Target, an HTH HARE-type domain-containing protein from Actinomycetes: MSAPDLNPNPDPNAAAAWMAARIEERGWLPQDLAVQHIAKHFGKDLTYTNESGNPAISRKVLAAFRQLTEGTVIWERGAKEWRRRPRDPAARQSD

Starting nanobody, numbered sequentially rather than by an antibody scheme: EVQLVESGGGLVQPGGSLRLSCAASGRTSRIYQMAWFRQAPGQEREFVAGIGLITGRTLYADSVRGRFTNSRDNSKNTLYLQMNSLRAEDTAVYYCAAGRRVIFREELYRSDMDYWGQGTLVTVSS

Computed backbone of the complex, before any changes:
């Protein structure tokens, strides 16, 4: 008995919070690890197969993640991962 | 909306202890950061202690580190601040605050917080 991820109300905010927690704990989060974890533990409806045939995280989850982490996380295109934003002088142009 | 109600303030002698409580209600499912700030008369509101609600990571201003402890009771949706070894300079109105963003910095600013309580007065005096 046995599909522990039967969630009739998938929650993009919960998946996004997990992504943020992973970065807080480890400093970084690879996209392929994130999509696999989200499908398994938060529900397949929060992922999809993109036009290249690869698993991808839904736009709703990514939008929630960007709101949660606004200004505190960067995307590293070459490594395909999110990381904590390093000390960034341009990002501290506050006024 | 989210409402925060502080309690537990009062008069205490130097060296004494108090425990502040902050009860959160409303749409709390999207709160990911909570904190205590304080404001003494004529001073700016300053950061005291913070706790991240996803991982439980705690942060403390240097002036209170080792004397104050944040903790949370998830079943009661309540944040606590245990204040030990109180000093006259701890006299202030203490505010509970909550934010919708996860903050990875080692300090929290007022601009990180989206919701504020009404405050509870702590007076440390002989």
């Amino acid at each position: 008995m046995s599909a522990p991820d039967l969630n009739p109300n998938p929650d993009p905010n919960a998946a996004a919070a997990w992504m943020a927690a992973r970065i807080e704990e480890r400093g970084w989060l690879p996209q392929d690890l994130a999509v696999q974890h989200i499908a398994k533990h938060f529900g397949k409806d929060l992922t999809y197969t993109n036009e290249s045939g690869n698993p991808a995280i839904s736009r709703k989850v990514l939008a929630a993640f960007r709101q949660l982490t606004e200004g505190t996380v960067i995307w590293e295109r070459g490594a395909k991962e999110w990381r904590r934003r390093p000390r960034d002088p341009a990002a501290r142009q506050s006024d | 909306e989210v409402q925060l109600v502080e309690s537990g303030g009062g008069l205490v002698q130097p060296g004494g202890s108090l425990r502040l409580s902050c009860a959160a209600s409303g749409r709390t499912s999207r709160i990911y950061q909570m904190a205590w700030f304080r404001q003494a008369p004529g001073q700016e509101r300053e950061f005291v202690a913070g706790i991240g609600l996803i991982t439980g990571r705690t942060l403390y201003a240097d002036s209170v580190r080792g004397r104050f402890t944040n903790s949370r009771d998830n079943s009661k949706n309540t944040l606590y601040l245990q204040m030990n070894s109180l000093r006259a300079e701890d006299t202030a109105v203490y505010y509970c605050a909550a934010g919708r963003r996860v903050i990875f910095r080692e300090e929290l600013y007022r601009s990180d917080m989206d919701y504020w309580g009404q405050g509870t007065l702590v007076t440390v005096s002989s």

However plausible they look, all structures and binding effects here were computed, not measured.

## Mutant 1

The swaps p.Arg30Ser/p.Ile54Val shortened two binder side chains: Arg30 in CDR1, which lay against target Asn13, and Ile54 in CDR2, which covered the target's helical Ala17 and Ala21. The mutant came out far behind the starting design in the prediction. No reliable complex emerged, and neither swap could be blamed alone.

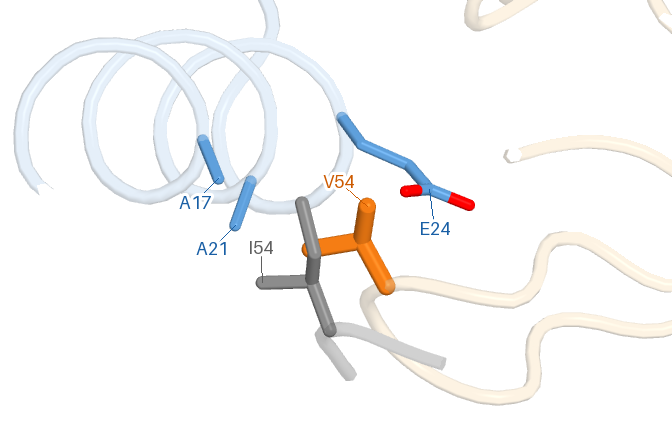
Binder p.Ile54Val near target Ala17, Ala21 and Glu24, with the old side chain gray, the new one orange and target residues blue. Only one of the repeated predictions is pictured each time, with dashes for its possible hydrogen bonds; some don't hold up in repeat predictions, and the text doesn't count them.

## Mutant 2

In p.Tyr32Ala/p.Ile54Met/p.Arg57Trp/p.Phe104His, Tyr32 had touched target Ala17 and Leu68, Ile54 the two alanines, and Arg57 had formed a salt bridge with target Glu24. Phe104 in CDR3 had nestled among target Ile23, Glu24, Thr72, Val73 and Arg84. The set was predicted to be severely damaging and gave no dependable pose. Losing both a charge pair and hydrophobic contact may have been too much.

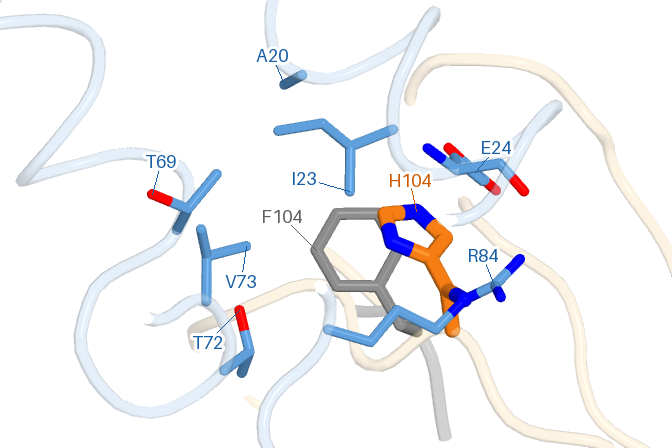
Binder p.Phe104His among target Ile23, Glu24, Thr72, Val73 and Arg84.

## Mutant 3

None of the binder residues replaced in p.Gln33Leu/p.Gly52Ser/p.Thr58Leu/p.Tyr109Arg had steadily touched the target. This mutant came out ahead in the prediction and became the incumbent. Ser52 hydrogen-bonded to target Glu24 and Arg109 formed a salt bridge with target Asp95, while neither leucine made lasting contact. The new polar contacts were plausible contributors, but no swap was isolated.

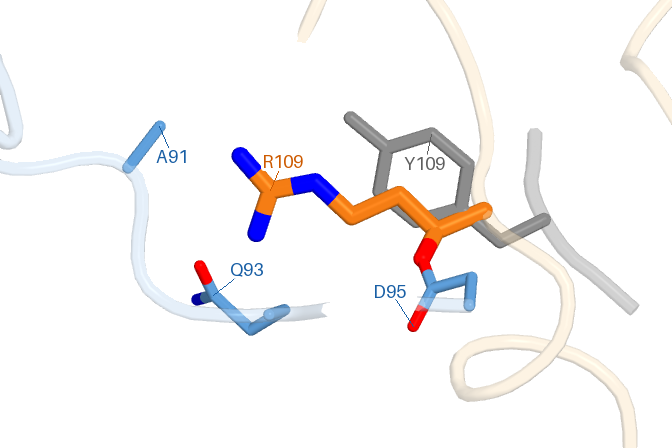
Binder p.Tyr109Arg near target Ala91, Gln93 and Asp95.

## Mutant 4

Next came p.Arg30His/p.Arg100Lys/p.Arg101Tyr/p.Phe104Leu. Arg30 had met target Asn13, Arg100 had grazed target Leu68, and Phe104 had filled its pocket. Arg101 had rested on target Leu68 and hydrogen-bonded to the target's Glu70 backbone. The combination was expected to hurt badly, with no trustworthy pose. Tyrosine may not have reproduced arginine's bond, nor leucine the broad face of a ring.

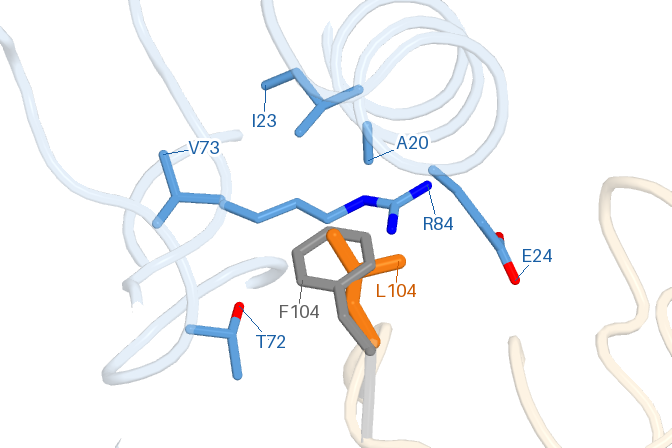
Binder p.Phe104Leu, laid onto the earlier design's pose, near target Ile23, Val73 and Arg84.

## Mutant 5

The swaps p.Arg100Tyr/p.Val102Tyr/p.Phe104Ser/p.Arg110Met all fell in CDR3. Arg100 and Arg110 had only brushed target Leu68 and Asp95, respectively, and Phe104 had occupied the pocket. Val102 had lain against target Leu68, with main-chain hydrogen bonds to it and to target Thr72. The prediction put the mutant far behind the incumbent and could not place it reliably. Serine probably left the pocket empty, and Tyr102 may have crowded the backbone pairing.

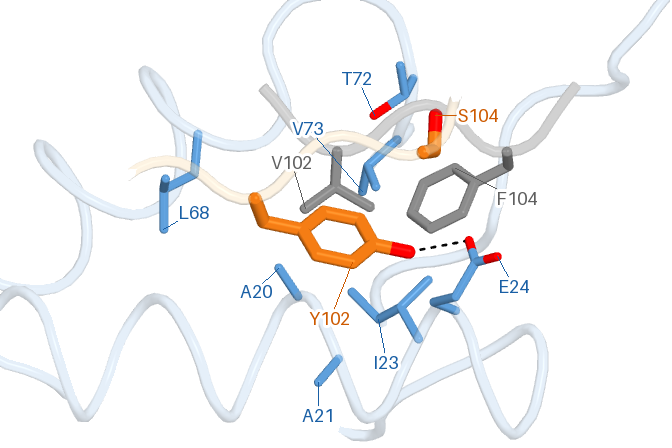
Binder p.Val102Tyr/p.Phe104Ser near target Ile23, Leu68, Thr72 and Val73.

## Mutant 6

With p.Arg109Leu/p.Arg110Asn, the binder gave up Arg109, the salt-bridge partner of target Asp95, and Arg110, which skimmed the same residue. The pair was predicted to be tolerated, about level with the incumbent, which was kept. Neither replacement held a contact. The bridge to the target's last residue thus seemed dispensable, perhaps because chain ends tend to be mobile and exposed.

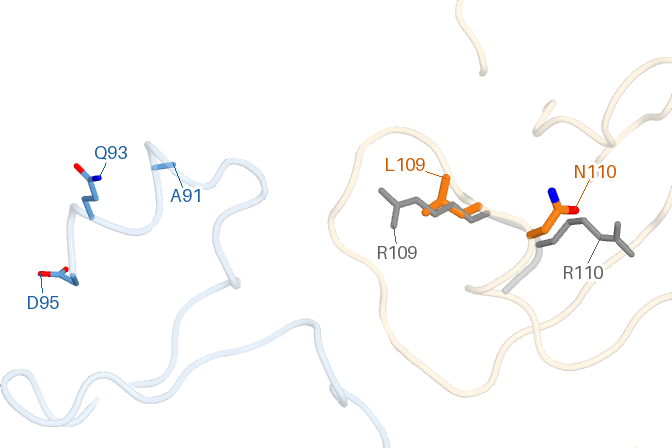
Binder p.Arg109Leu/p.Arg110Asn near target Ala91, Gln93 and Asp95.

## Mutant 7

Before p.Tyr32Met/p.Arg57Ile/p.Arg101Lys/p.Ser111Gln, binder Tyr32 and Arg101 had both touched target Leu68. Arg57, Arg101 and Ser111 had made polar bonds to the target's Glu24, Glu70 backbone and Asp95, respectively. These swaps were expected to hurt greatly, and the binding mode became uncertain. Isoleucine could not form a salt bridge and lysine lacked arginine's forked hydrogen-bonding group, though their shares of the loss were unknown.

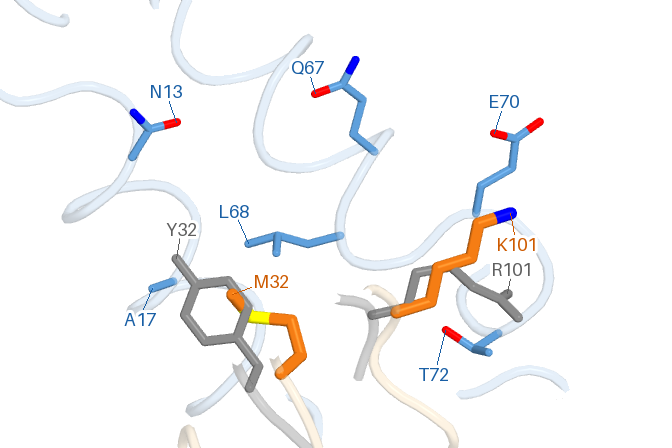
Binder p.Tyr32Met/p.Arg101Lys near target Ala17, Leu68 and Glu70.

## Mutant 8

The set p.Arg100Gln/p.Arg101Glu/p.Phe104Ser/p.Arg109Lys replaced the binder's light touch on target Leu68, its bond to the target's Glu70 backbone, its pocket-filling ring and its partner for target Asp95. A heavily damaging effect was predicted, without a credible pose. Besides the lost ring, Glu101 may have put a repelling charge beside target Glu70.

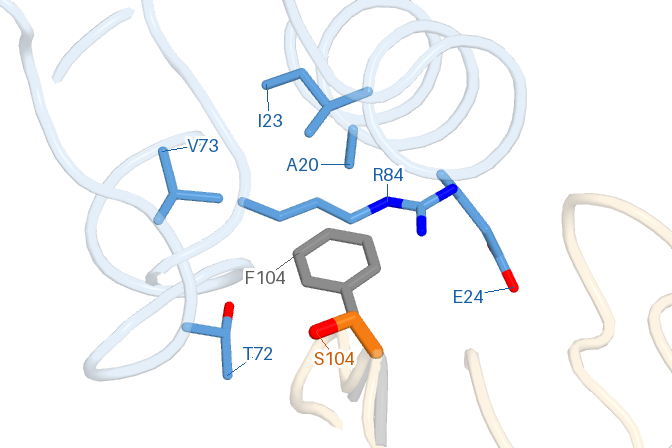
Binder p.Phe104Ser, laid onto the earlier design's pose, near target Ile23, Thr72 and Val73.

## Mutant 9

In p.Thr55Leu/p.Ile103Asp/p.Arg109Tyr/p.Arg110Phe, Thr55 had sat against target Ala21, Glu24 and Glu25, hydrogen-bonding to Glu24. Ile103 had grazed target Thr72, and the arginines had met target Asp95. The mutant finished far behind in the prediction, with no settled pose. One possible cause was leucine replacing a small hydroxyl-bearing residue on an acidic patch.

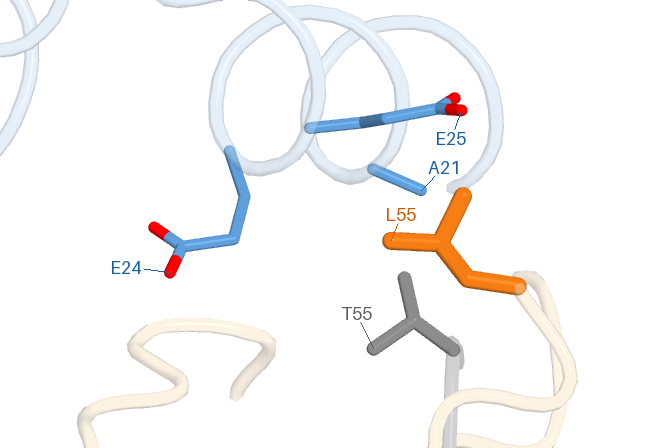
Binder p.Thr55Leu beside target Ala21, Glu24 and Glu25.

## Mutant 10

The pair p.Arg30Ser/p.Met113Phe changed Arg30, next to target Asn13, and Met113, which had no regular target contact. It was expected to hurt. Neither new residue engaged the target, and binder Arg109 lost its close packing with target Asp95. The missing Asn13 contact or a shift of CDR3 might have been responsible.

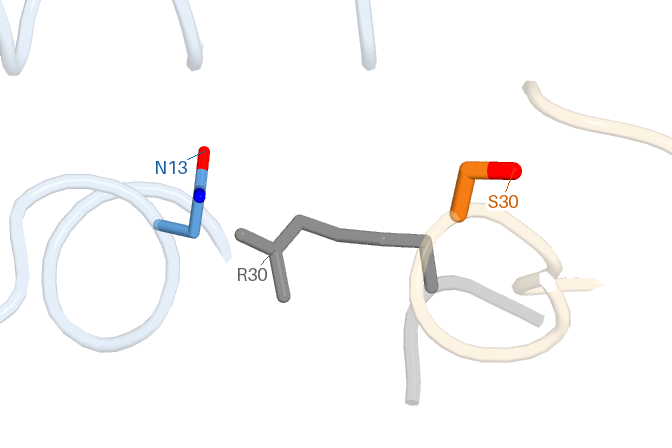
Binder p.Arg30Ser near target Asn13.

## Mutant 11

The single swap p.Glu107Val removed a CDR3 charge that had no steady partner on the target. It came out behind in the prediction. Val107 made no contact either, but binder Arg109 again ceased to lie snugly against target Asp95. Mutant 6 had tolerated that loss, so the contacts did not explain the result; an effect on loop shape was possible.

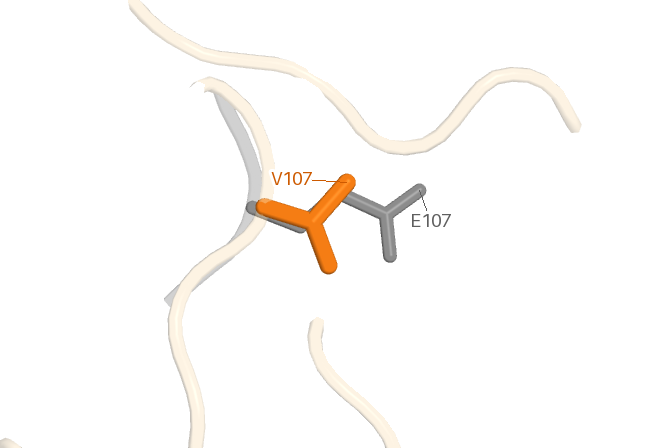
Binder p.Glu107Val, with no target residue close enough to be drawn.

## Mutant 12

Binder Ser52, replaced in p.Ser52Ile, had hydrogen-bonded to target Glu24. This swap alone was predicted to be severely damaging and left no convincing complex. Since the starting design had docked with glycine here, the branched bulk of isoleucine was a likelier cause than the missing hydroxyl alone.

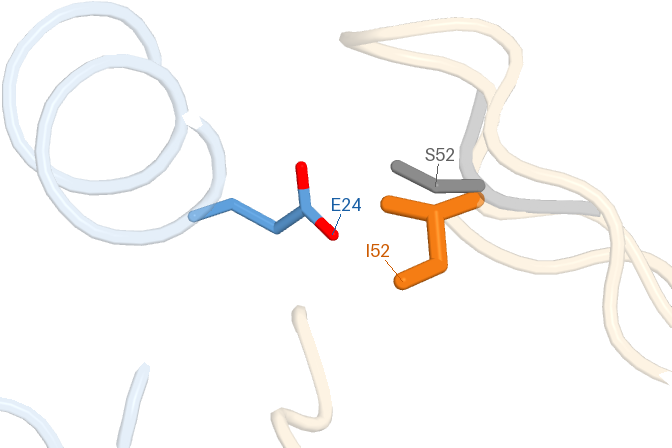
Binder p.Ser52Ile beside target Glu24.

## Mutant 13

The swap p.Arg105Asp reversed the charge of a CDR3 residue that had made no lasting target contact. It was predicted to be advantageous, and the mutant became the incumbent. Asp105 formed a salt bridge with Arg87 in a target loop, as did binder Asp112. Binder Arg109 also settled against Arg87 despite their like charges. The swap probably turned a repulsive patch into an acidic site that could hold this target arginine.

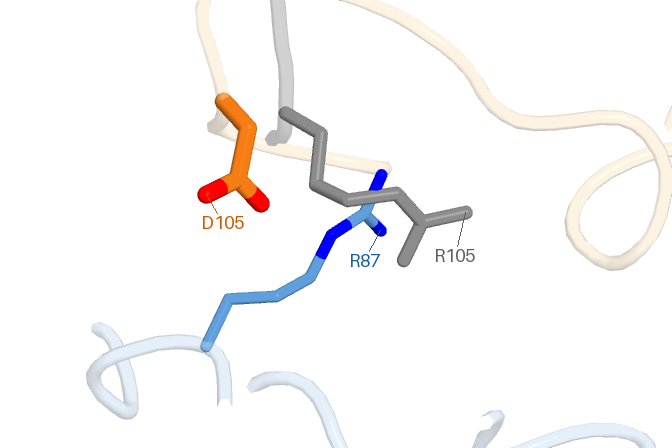
Binder p.Arg105Asp beside target Arg87.

## Mutant 14

In p.Arg101His, the outgoing arginine had spanned target Leu68 and Glu70 and hydrogen-bonded to the Glu70 backbone. The prediction placed the mutant behind the incumbent. His101 still touched and hydrogen-bonded to target Glu70 but no longer met Leu68. The shorter, mostly neutral ring apparently could not match arginine's combination of nonpolar stem and charged tip.

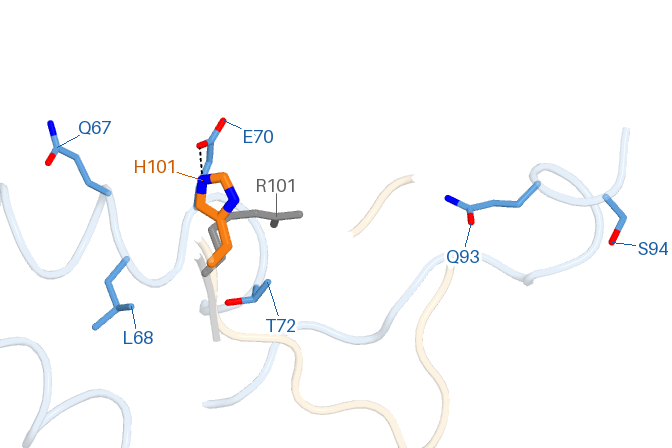
Binder p.Arg101His near target Gln67, Leu68, Glu70 and Thr72.

## Mutant 15

Ahead of p.Tyr32Glu/p.Ile54Leu/p.Arg57Lys/p.Leu108Asp, Tyr32 had touched target Leu68, and Ile54 target Ala21 and Leu68. Arg57 had paired with target Glu24, while Leu108 had just reached target Arg87. The swaps were expected to hurt substantially, and no pose was secure. A carboxylate beside target Leu68 seemed a poor match, though the conservative swaps could not be cleared.

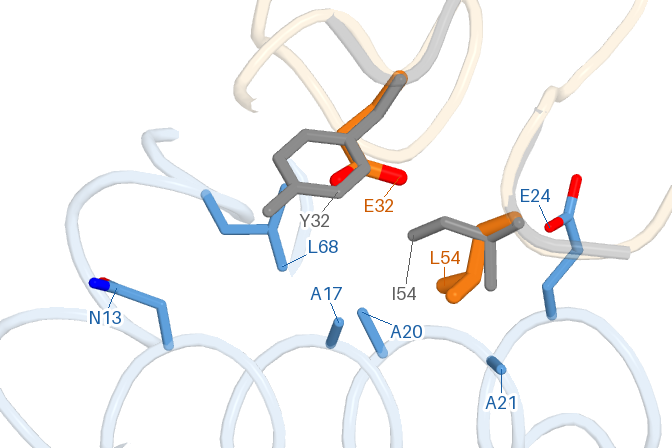
Binder p.Tyr32Glu/p.Ile54Leu, laid onto the earlier design's pose, near target Ala17, Ala21 and Leu68.

## Mutant 16

The pair p.Ile54Val/p.Arg110Ala trimmed Ile54, which lay on target Ala21 and Leu68, and Arg110, by now out of steady contact. It was expected to help and became the incumbent. Val54 covered target Ala17 and Ala21, and Ala110 stayed clear. Valine may have fitted the flat helix face, or shedding a positive charge may have eased the approach of target Arg87. Valine had also been in mutant 1, so its effect evidently depended on the accompanying swaps.

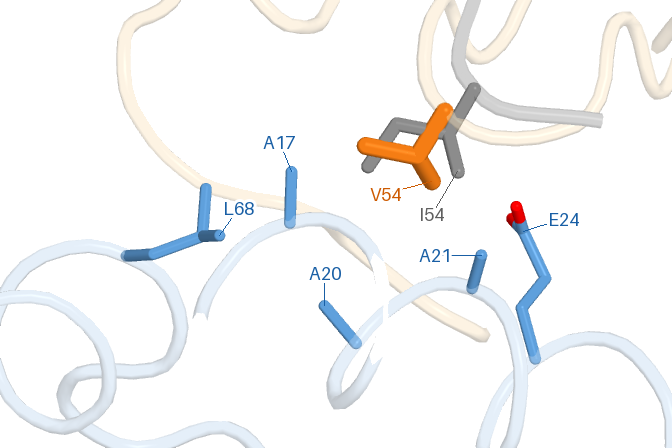
Binder p.Ile54Val near target Ala17, Ala21 and Leu68.

## Mutant 17

With p.Arg30Pro, a rigid ring replaced the CDR1 arginine lying against target Asn13. The swap was predicted to be neutral, and the incumbent was retained. Pro30 only skimmed Asn13, suggesting that neither charge nor close contact was essential here. Proline might have compensated by stiffening the loop, which serine would not have done.

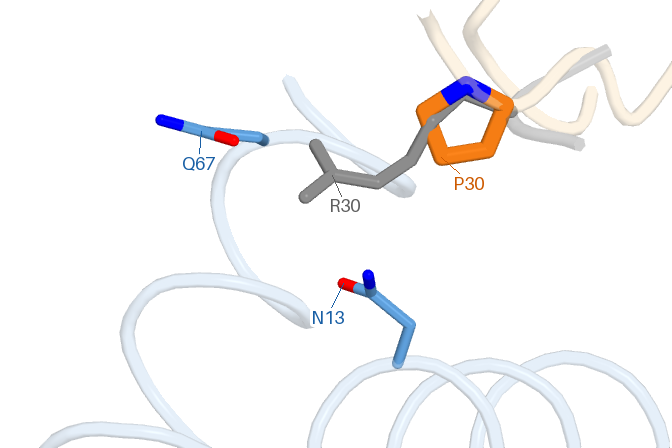
Binder p.Arg30Pro near target Asn13 and Gln67.

## Mutant 18

In p.Val54Glu/p.Ala110Trp, Val54 had covered target Ala17 and Ala21, and Ala110 had no steady contact. The mutant fell far behind in the prediction, with no reliable docking. Glutamate probably suited neither the nonpolar alanines nor nearby target Glu24, although the bulky tryptophan could have contributed.

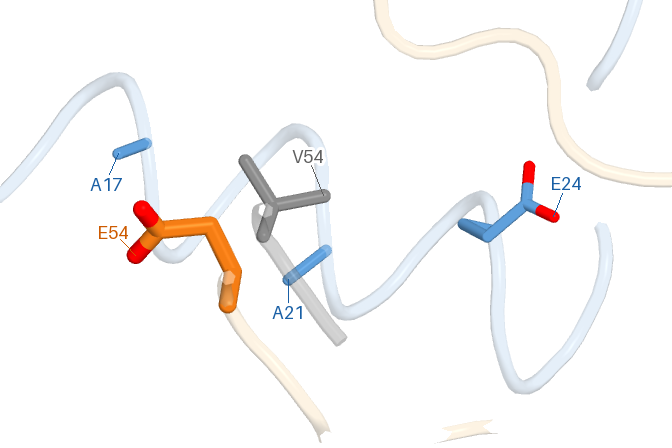
Binder p.Val54Glu near target Ala17, Ala21 and Glu24.

## Final design

Mutant 16 was the best overall and came out far ahead of the start in the prediction, with a confidently modelled interface. It carried p.Gln33Leu/p.Gly52Ser/p.Ile54Val/p.Thr58Leu/p.Arg105Asp/p.Tyr109Arg/p.Arg110Ala.

Final sequence: EVQLVESGGGLVQPGGSLRLSCAASGRTSRIYLMAWFRQAPGQEREFVAGISLVTGRLLYADSVRGRFTNSRDNSKNTLYLQMNSLRAEDTAVYYCAAGRRVIFDEELRASDMDYWGQGTLVTVSS

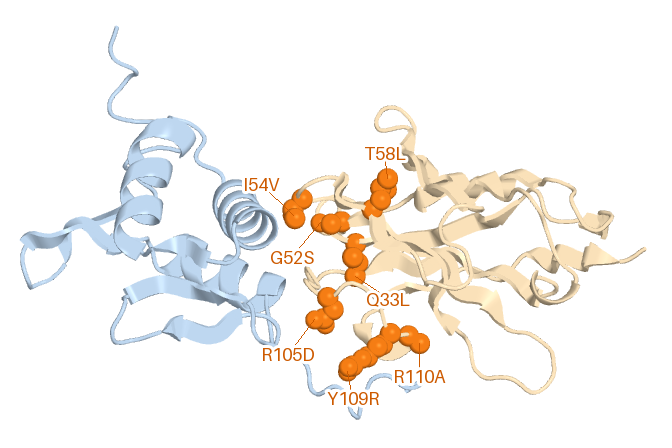
The final complex, with the target pale blue, the binder pale orange and side chains differing from the start as orange spheres.

## What the target wanted

On the helix bearing target Ala17, Ala21 and Glu24, the predictions favored a compact hydrophobic residue at binder position 54, with Ser52, Thr55 and Arg57 supplying hydrogen bonds and a positive charge to Glu24. Around target Leu68 and Glu70, they favored keeping binder Tyr32, the long Arg101 and the backbone-paired Val102. Binder Phe104 filled the pocket by target Ile23, Val73 and Arg84; every mutant replacing it fared much worse, though always with other swaps present. Target Arg87 called for acidic partners, binder Asp105 and Asp112, and also bonded to the backbone of binder Glu107.

Binder position 30 and the bridge to target Asp95 appeared more flexible in their demands. The single swaps argued against bulk at binder position 52, histidine at 101, a positive charge at 105 and valine at 107. Less directly, the predictions discouraged an acid at 54 and changing several central contacts at once.